# Mutating an antibody Fv against Shufflon protein B

The target is Shufflon protein B from Salmonella enterica: MCQSGIWQNVGAGNIQVVSVTAEAWRFPSTTAWCPAGKKVTGGGANCFTPGGSIWLVHSTPAGDNGWVATCDTTQNQYATIIVHALCL

The starting Fv, with each chain numbered sequentially: VH: DVQLQESGPSLVKPSQTLSLTCSVTGDFVAHFYWSWIRKFPGNRLEYMGYVKFNGDTVYNPSLKSRISITRDTSKNQYYLDLNSVTTEDTATYYCANLHLEYWGQGTLVTVSA VL: DIVLTQSPATLSVTPGNSVSLSCRASQSIGKAVHWYQQKSHESPRLLIKAVSILQSGIPSRFSGSGSGTDFTLSINSVETEDFGMYFCQQADPDPSTFGGGTKLEIK

The predicted pose of the binder on its target:
């Protein structure tokens, strides 16, 4: 946000990233929750599996204070997700 | 913490539809996959099926003509309907997440005239 | 359907001794094999997933192994809290199936 021609530190300097990992057979999914008093402003996820194709099937805010995501694979295999919530 | 709780009738008459509700707290039904499992007298477990985050279902073929799993994401609930029940459907019914990490407490349903 | 045969059906053991519980599949399967404990009046509790991955909060005296058709749950130095039913599950291929269970009881 810019006020008076000089950039002001309005919330941007306090962004905290919370990251949560989950592993599952085929459909890893989890929620990264913001700490008390903070709201989610963005998020994302990484999907990976050692032996096959994997993709993100959804990635969305969980209420106003978390981020949830899920990976899928076409093969029944063990897979990992890391979900990131950007909290302010 | 994710918590699951089954609810519904404990007694159902033969030929009727068995209908159960699973209420979920601590996470969103809309974003995950959810299962129904039952345990017969004599300790035999049966995986009945699951519902995906988009509402699609996968059913045990032995039940496919009789089973329906649905959800209401606004209530954070998902449901089991089992049609045309007989006394062989007497069991303890459990809701759980897809990977069976979180289980409800179970509810005994008796099918009897 | 994959049939999982658990043996023995009942295993009597003195606390402090070690035991192994068998789960045999009707055909060769992959590593989507999971183990559950169920005590009286409780819901099943996941112990081990994917053959050998011990779940958080489960004592290290539990371990799993196996491949192909033969899978084993081992309990070193059985404690009184370990008595109850044990089930194996295969989760690939569909439909998922469970073994008939092994009852672990005090000798």
């Amino acid at each position: 946000m810019c006020q008076s021609g000089i950039w002001q530190n309005v919330g941007a300097g306090n962004i905290q990233v919370v990251s949560v990992t989950a592993e599952a057979w085929r459909f890893p999914s989890t929620t990264a929750w913001c700490p008390a008093g903070k709201k989610v402003t963005g998020g994302g996820a990484n999907c990976f599996t050692p032996g096959g194709s994997i993709w993100l099937v959804h990635s969305t805010p969980a209420g106003d204070n978390g981020w949830v995501a899920t990976c899928d694979t076409t093969q029944n295999q063990y897979a990992t997700i890391i979900v990131h919530a950007l909290c302010l | 913490d994710v918590q699951l709780q089954e609810s519904g009738p404990s007694l159902v008459k033969p030929s009727q539809t068995l209908s159960l509700t699973c209420s979920v707290t601590g996470d969103f039904v809309a974003h995950f996959y959810w299962s129904w499992i039952r345990k017969f007298p004599g300790n035999r477990l049966e995986y009945m099926g699951y519902v995906k985050f988009n509402g699609d279902t996968v059913y045990n073929p032995s039940l496919k003509s009789r089973i329906s799993i649905t959800r209401d994401t606004s209530k954070n609930q998902y449901y089991l309907d089992l049609n045309s029940v007989t006394t062989e459907d007497t069991a303890t019914y459990y809701c759980a997440n897809l990977h069976l990490e979180y289980w409800g407490q179970g509810t005994l349903v008796t099918v009897s005239a | 359907d994959i049939v999982l045969t658990q043996s023995p059906a009942t295993l009597s053991v003195t606390p402090g001794n070690s035991v192994s519980l068998s789960c045999r599949a009707s055909q060769s399967i992959g590593k989507a094999v999971h183990w559950y404990q169920q005590k009286s009046h409780e819901s099943p509790r996941l112990l081990i997933k994917a053959v050998s991955i011990l779940q958080s909060g489960i004592p290290s005296r539990f371990s799993g192994s196996g491949s192909g058709t033969d899978f084993t749950l081992s309990i070193n130095s059985v404690e009184t809290e370990d008595f109850g039913m044990y089930f194996c599950q295969q989760a690939d291929p569909d439909p998922s199936t469970f073994g008939g269970g092994t009852k672990l009881e005090i000798k």

All structures and binding outcomes here come from computation, and none has been measured.

## Step 1: heavy-chain F to V at position 28 and Y to R at position 33

What happens when two CDR-H1 aromatics give way to a small branched residue and a positively charged one? The pair is predicted to bind worse than the starting design. Neither version is placed reliably on the target, so contacts cannot explain the difference, and the start is kept.

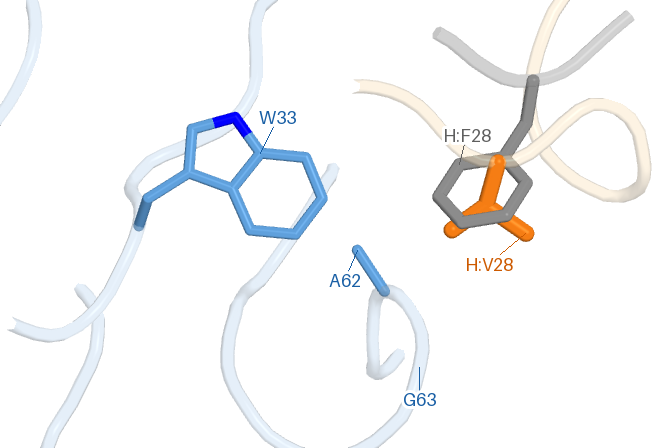
Heavy-chain F to V at position 28 with target W33, A62 and G63, the old side chain gray, the new one orange and the target blue. These views use one predicted model apiece and draw its polar contacts as dashes; the description keeps to bonds found in a majority of the models.

## Step 2: heavy-chain D to N at position 27 and light-chain D to S at position 92

What is the effect of removing a negative charge from each of CDR-H1 and CDR-L3? The calculation disfavors it. The binding mode remains uncertain, and both mutations are dropped.

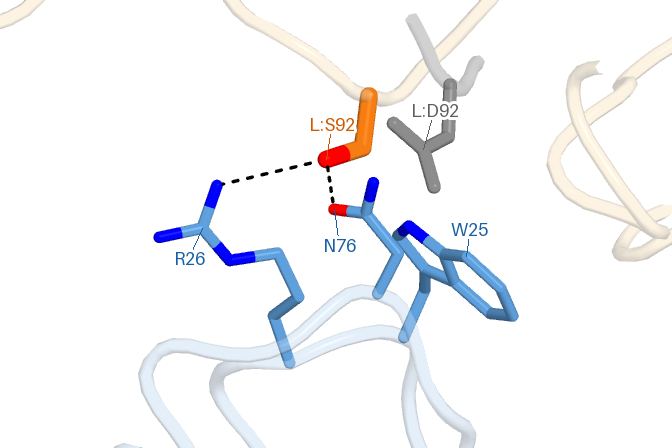
Light-chain D to S at position 92 with target W25, R26 and N76.

## Step 3: heavy-chain F to W at position 53

How does a larger aromatic ring fare in CDR-H2? In the starting design it is predicted to be deleterious. Tryptophan offers more surface, but there is no dependable model of what that surface meets. Phenylalanine stays.

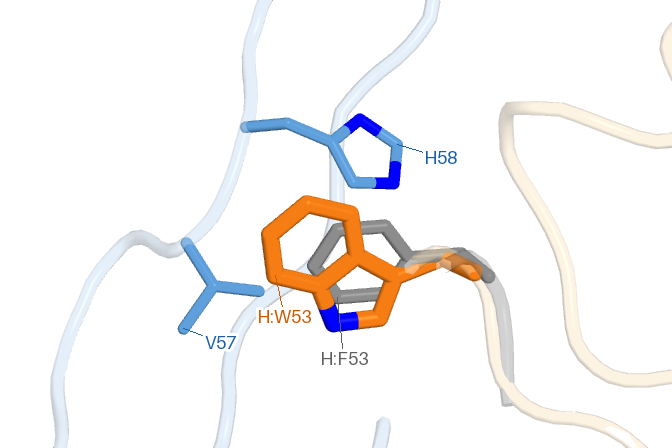
Heavy-chain F to W at position 53 with target V57 and H58.

## Step 4: heavy-chain F to L at position 28 and light-chain D to S at position 92

What if an aliphatic residue in CDR-H1 accompanies the serine in CDR-L3? Predicted binding is worse, and the start is retained. The placement is still unresolved, and neither mutation can be blamed individually.

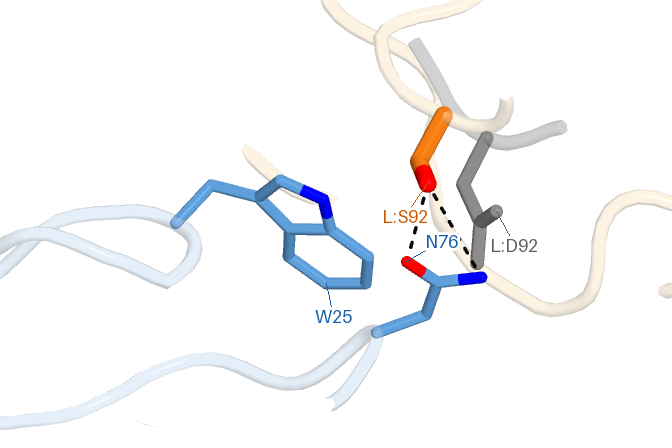
Light-chain D to S at position 92 with target W25 and N76.

## Step 5: heavy-chain F to T at position 32 and Y to E at position 33

How do a small polar residue and an acid compare with two neighboring CDR-H1 rings? They are disfavored by the calculation and discarded. The loop loses hydrophobic surface, but no trustworthy complex shows whether that is the cause.

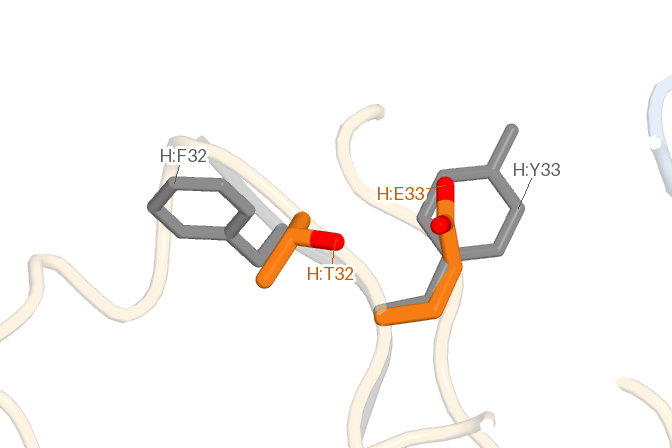
Heavy-chain F to T at position 32 and Y to E at position 33, with the old binder laid onto the new pose and no target residue close enough to draw.

## Step 6: light-chain A to M at position 32

What does a longer, flexible hydrophobic side chain do in CDR-L1? It is predicted to be deleterious, with no settled geometry to say why. The start remains the best design so far.

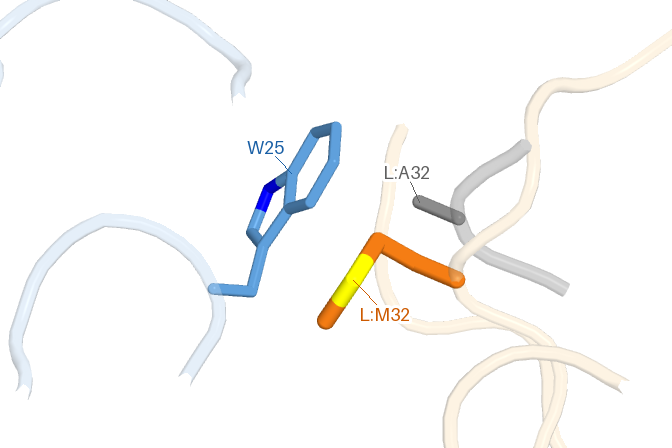
Light-chain A to M at position 32 with target W25.

## Step 7: heavy-chain F to R at position 32 and L to V at position 98

What follows from pairing an arginine in CDR-H1 with a shorter hydrophobic residue in CDR-H3? This design is predicted to bind far better and becomes the best design so far.

A defined interface now appears where none could be trusted before. Heavy-chain R32 hydrogen-bonds to target S29 and T31 and lies against target T30. Arginine has the reach and the hydrogen-bond donors to suit this hydroxyl-rich strand, whereas phenylalanine has no donors. Heavy-chain V98 meets the ring of target F27, a natural hydrophobic pairing. Either mutation, or both, may account for the gain.

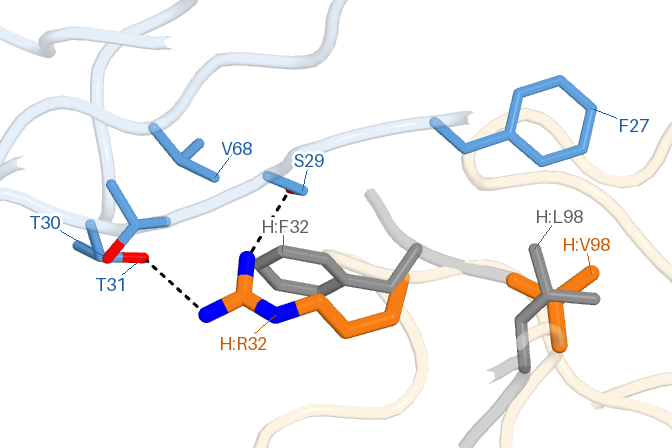
Heavy-chain F to R at position 32 and L to V at position 98 with target F27, S29, T30, T31 and V68.

## Step 8: heavy-chain Y to I at position 33 and F to W at position 53

How does the design respond to a smaller side chain in CDR-H1 and a larger one in CDR-H2? The calculation favors the pair, and both are carried forward.

Heavy-chain I33 touches target F27 as the tyrosine did, so that contact does not require a ring. Heavy-chain W53 keeps the phenylalanine's contacts with target V57 and H58 and also reaches target T70. Broader coverage may help, but the same tryptophan was disfavored alone in step 3. Its value may depend on an established interface, or the isoleucine may supply the gain.

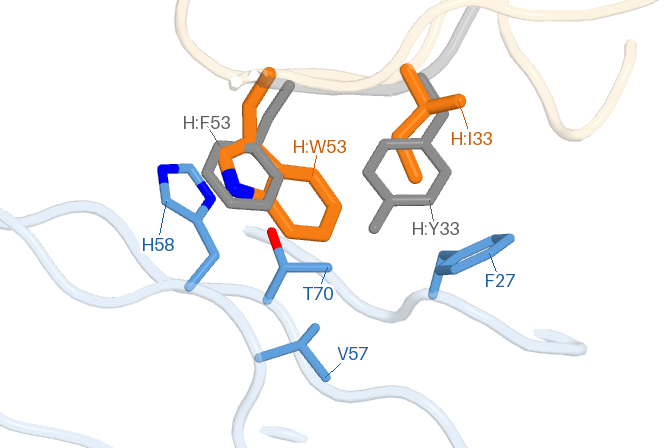
Heavy-chain F to W at position 53 and Y to I at position 33 with target F27, V57, H58 and T70.

## Step 9: heavy-chain H to N at position 99

What comes of exchanging a CDR-H3 imidazole for a small amide? The mutation is predicted to be beneficial and joins the best design so far.

The histidine rested against target A24 and F27 and hydrogen-bonded to the backbone of target R26. Asparagine keeps only the hydrogen bond, while heavy-chain H31 gains one to target T31. A plausible reading is that the smaller residue preserves the useful polar contact and lets CDR-H1 settle more closely.

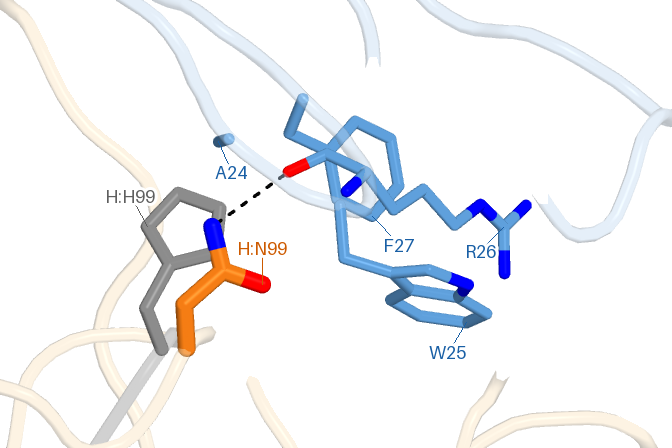
Heavy-chain H to N at position 99 with target A24, W25, R26 and F27.

## Step 10: light-chain P to G at position 95 and S to T at position 96

What happens when CDR-L3 trades proline for glycine and gains a branched neighbor? The result is predicted to bind worse and is set aside.

Neither position touches the target consistently, before or after, yet the interface shifts. Heavy-chain N99 moves its hydrogen bond from the backbone of target R26 to that of target W25. Light-chain A50 and the backbone of light-chain A91 also gain contacts with that tryptophan. Meanwhile heavy-chain Y50 leaves target F27, and light-chain K49 loses its hydrogen bond to target Y78. A loosened loop could explain this rearrangement.

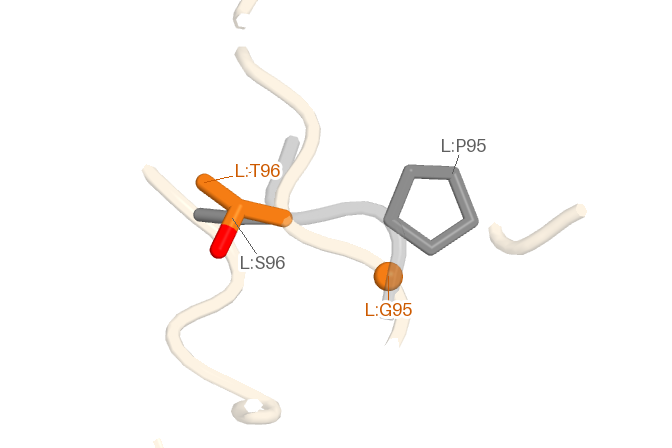
Light-chain P to G at position 95 and S to T at position 96, with no target residue close enough to draw.

## Step 11: heavy-chain W to Y at position 53 and light-chain K to R at position 31

How do two conservative swaps, in CDR-H2 and CDR-L1, work out together? They are disfavored by the calculation, and neither is kept.

Heavy-chain Y53 still contacts target V57, H58 and T70. The light-chain lysine only grazed target N76, whereas the arginine hydrogen-bonds to it through its own backbone. These contacts do not explain the decline.

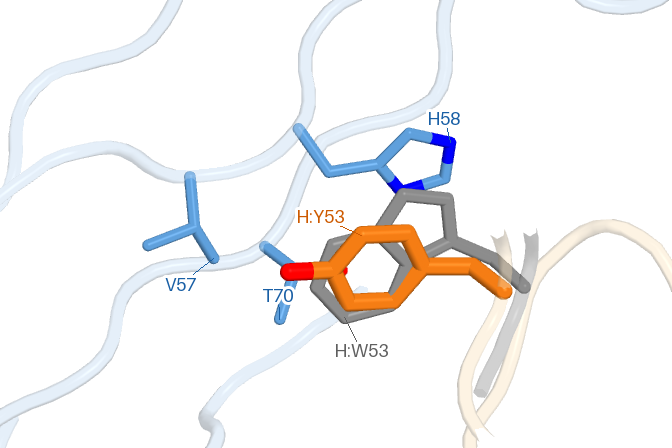
Heavy-chain W to Y at position 53 with target V57, H58 and T70.

## Step 12: heavy-chain R to K at position 32 and light-chain K to R at position 31

What if arginine and lysine trade places between CDR-H1 and CDR-L1? Predicted binding is far worse, so both mutations are dropped.

Heavy-chain K32 keeps the hydrogen bond to target T31 and lies against target S29, T30 and V68, but no longer hydrogen-bonds to the serine. Heavy-chain H31 loses its hydrogen bond to target T31 and its contact with target W33, and heavy-chain W53 leaves target T70. Heavy-chain F28 and H31 instead pick up target A62 and T60, respectively. Light-chain R31 merely brushes target W25 and N76. Lysine's single amino group probably cannot bridge the strand as arginine does, though that mutation is not tested alone.

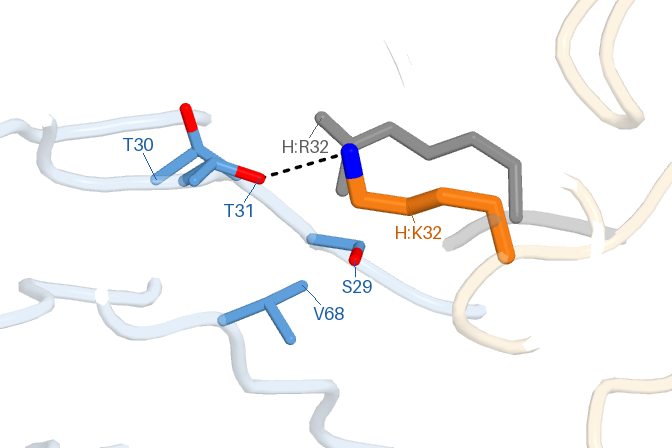
Heavy-chain R to K at position 32 with target S29, T30, T31 and V68.

## Step 13: light-chain D to N at position 94

What is the effect of neutralizing this CDR-L3 acid while keeping its shape? It is predicted to be strongly deleterious, and aspartate stays.

The aspartate only skims target R26, and asparagine makes no lasting contact. The hydrogen bonds from heavy-chain N99 to the target R26 backbone and from light-chain K49 to target Y78 also disappear. Attraction between opposite charges may help position this target loop even with little direct contact.

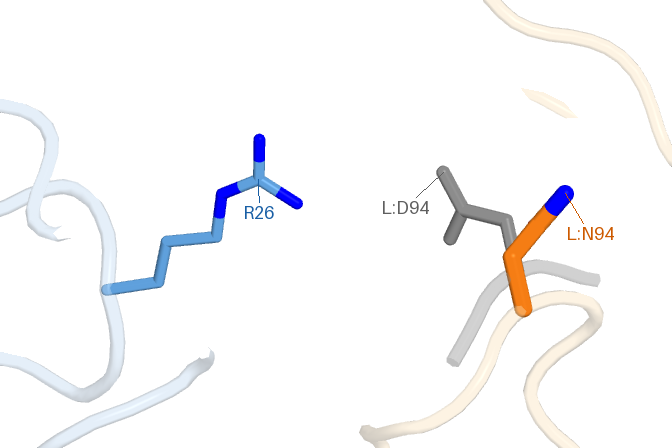
Light-chain D to N at position 94 with target R26.

## Step 14: light-chain G to L at position 30

How does a hydrophobic side chain fare where CDR-L1 has none? The calculation strongly disfavors it, and glycine is retained.

Glycine has no persistent target contact, and leucine just grazes target Q75 and N76, polar residues that offer it little. That hardly explains so large a drop, and the loop may need glycine's backbone freedom.

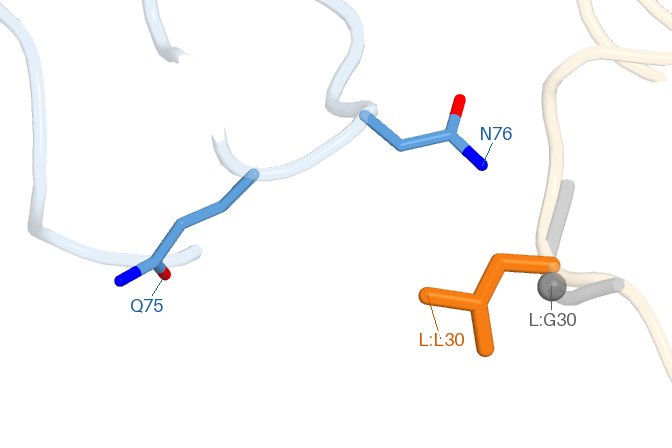
Light-chain G to L at position 30 with target Q75 and N76.

## Step 15: heavy-chain W to Y at position 53

What does tyrosine in CDR-H2 do on its own? It is predicted to bind worse, so tryptophan stays.

Both rings touch target V57, H58 and T70, but the larger indole may cover them more fully. This mutation could therefore account for the decline in step 11, leaving the light-chain arginine's effect unclear.

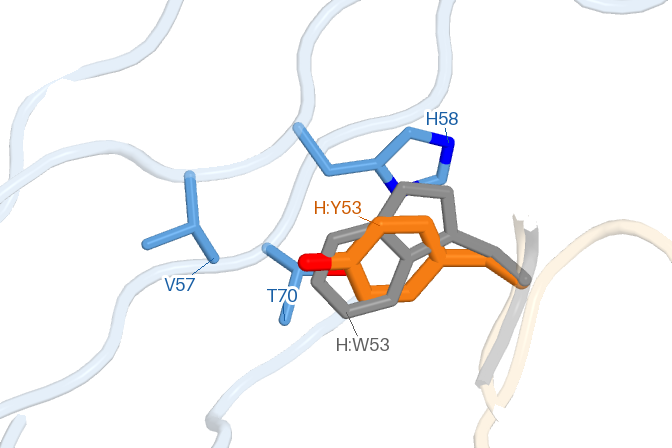
Heavy-chain W to Y at position 53 with target V57, H58 and T70.

## What this target wants from a binder

The best design overall comes from step 9: VH: DVQLQESGPSLVKPSQTLSLTCSVTGDFVAHRIWSWIRKFPGNRLEYMGYVKWNGDTVYNPSLKSRISITRDTSKNQYYLDLNSVTTEDTATYYCANVNLEYWGQGTLVTVSA VL: DIVLTQSPATLSVTPGNSVSLSCRASQSIGKAVHWYQQKSHESPRLLIKAVSILQSGIPSRFSGSGSGTDFTLSINSVETEDFGMYFCQQADPDPSTFGGGTKLEIK

It carries heavy-chain R32, I33, W53, V98 and N99 with an unchanged light chain. It is predicted to bind far better than the start, through a confidently modelled interface.

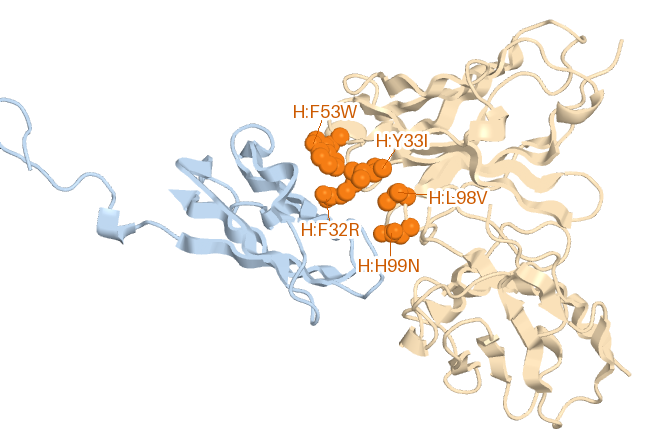
The whole final complex, with the target pale blue, the binder pale orange and the side chains that differ from the start as orange spheres.

The predictions favor hydrogen-bonding side chains along the target's S29 to T31 strand: arginine at heavy-chain position 32, supported by heavy-chain H31. They also favor a small amide at heavy-chain position 99 for the target R26 backbone, and tryptophan at heavy-chain position 53 over target V57, H58 and T70.

The target's aromatics supply much of the remaining modelled interface. Heavy-chain I33, Y50 and V98 give target F27 hydrophobic partners, and heavy-chain F28 and H31 meet target W33. Light-chain A32, H34 and A91 contact target W25, while light-chain I53 and framework K49 hold target Y78.

The calculation argues against neutralizing light-chain D94, replacing light-chain G30 with leucine, or putting tyrosine at heavy-chain position 53. Less certainly, because they were changed only in pairs, it favors keeping heavy-chain R32 over lysine and leaving light-chain P95 and S96 alone.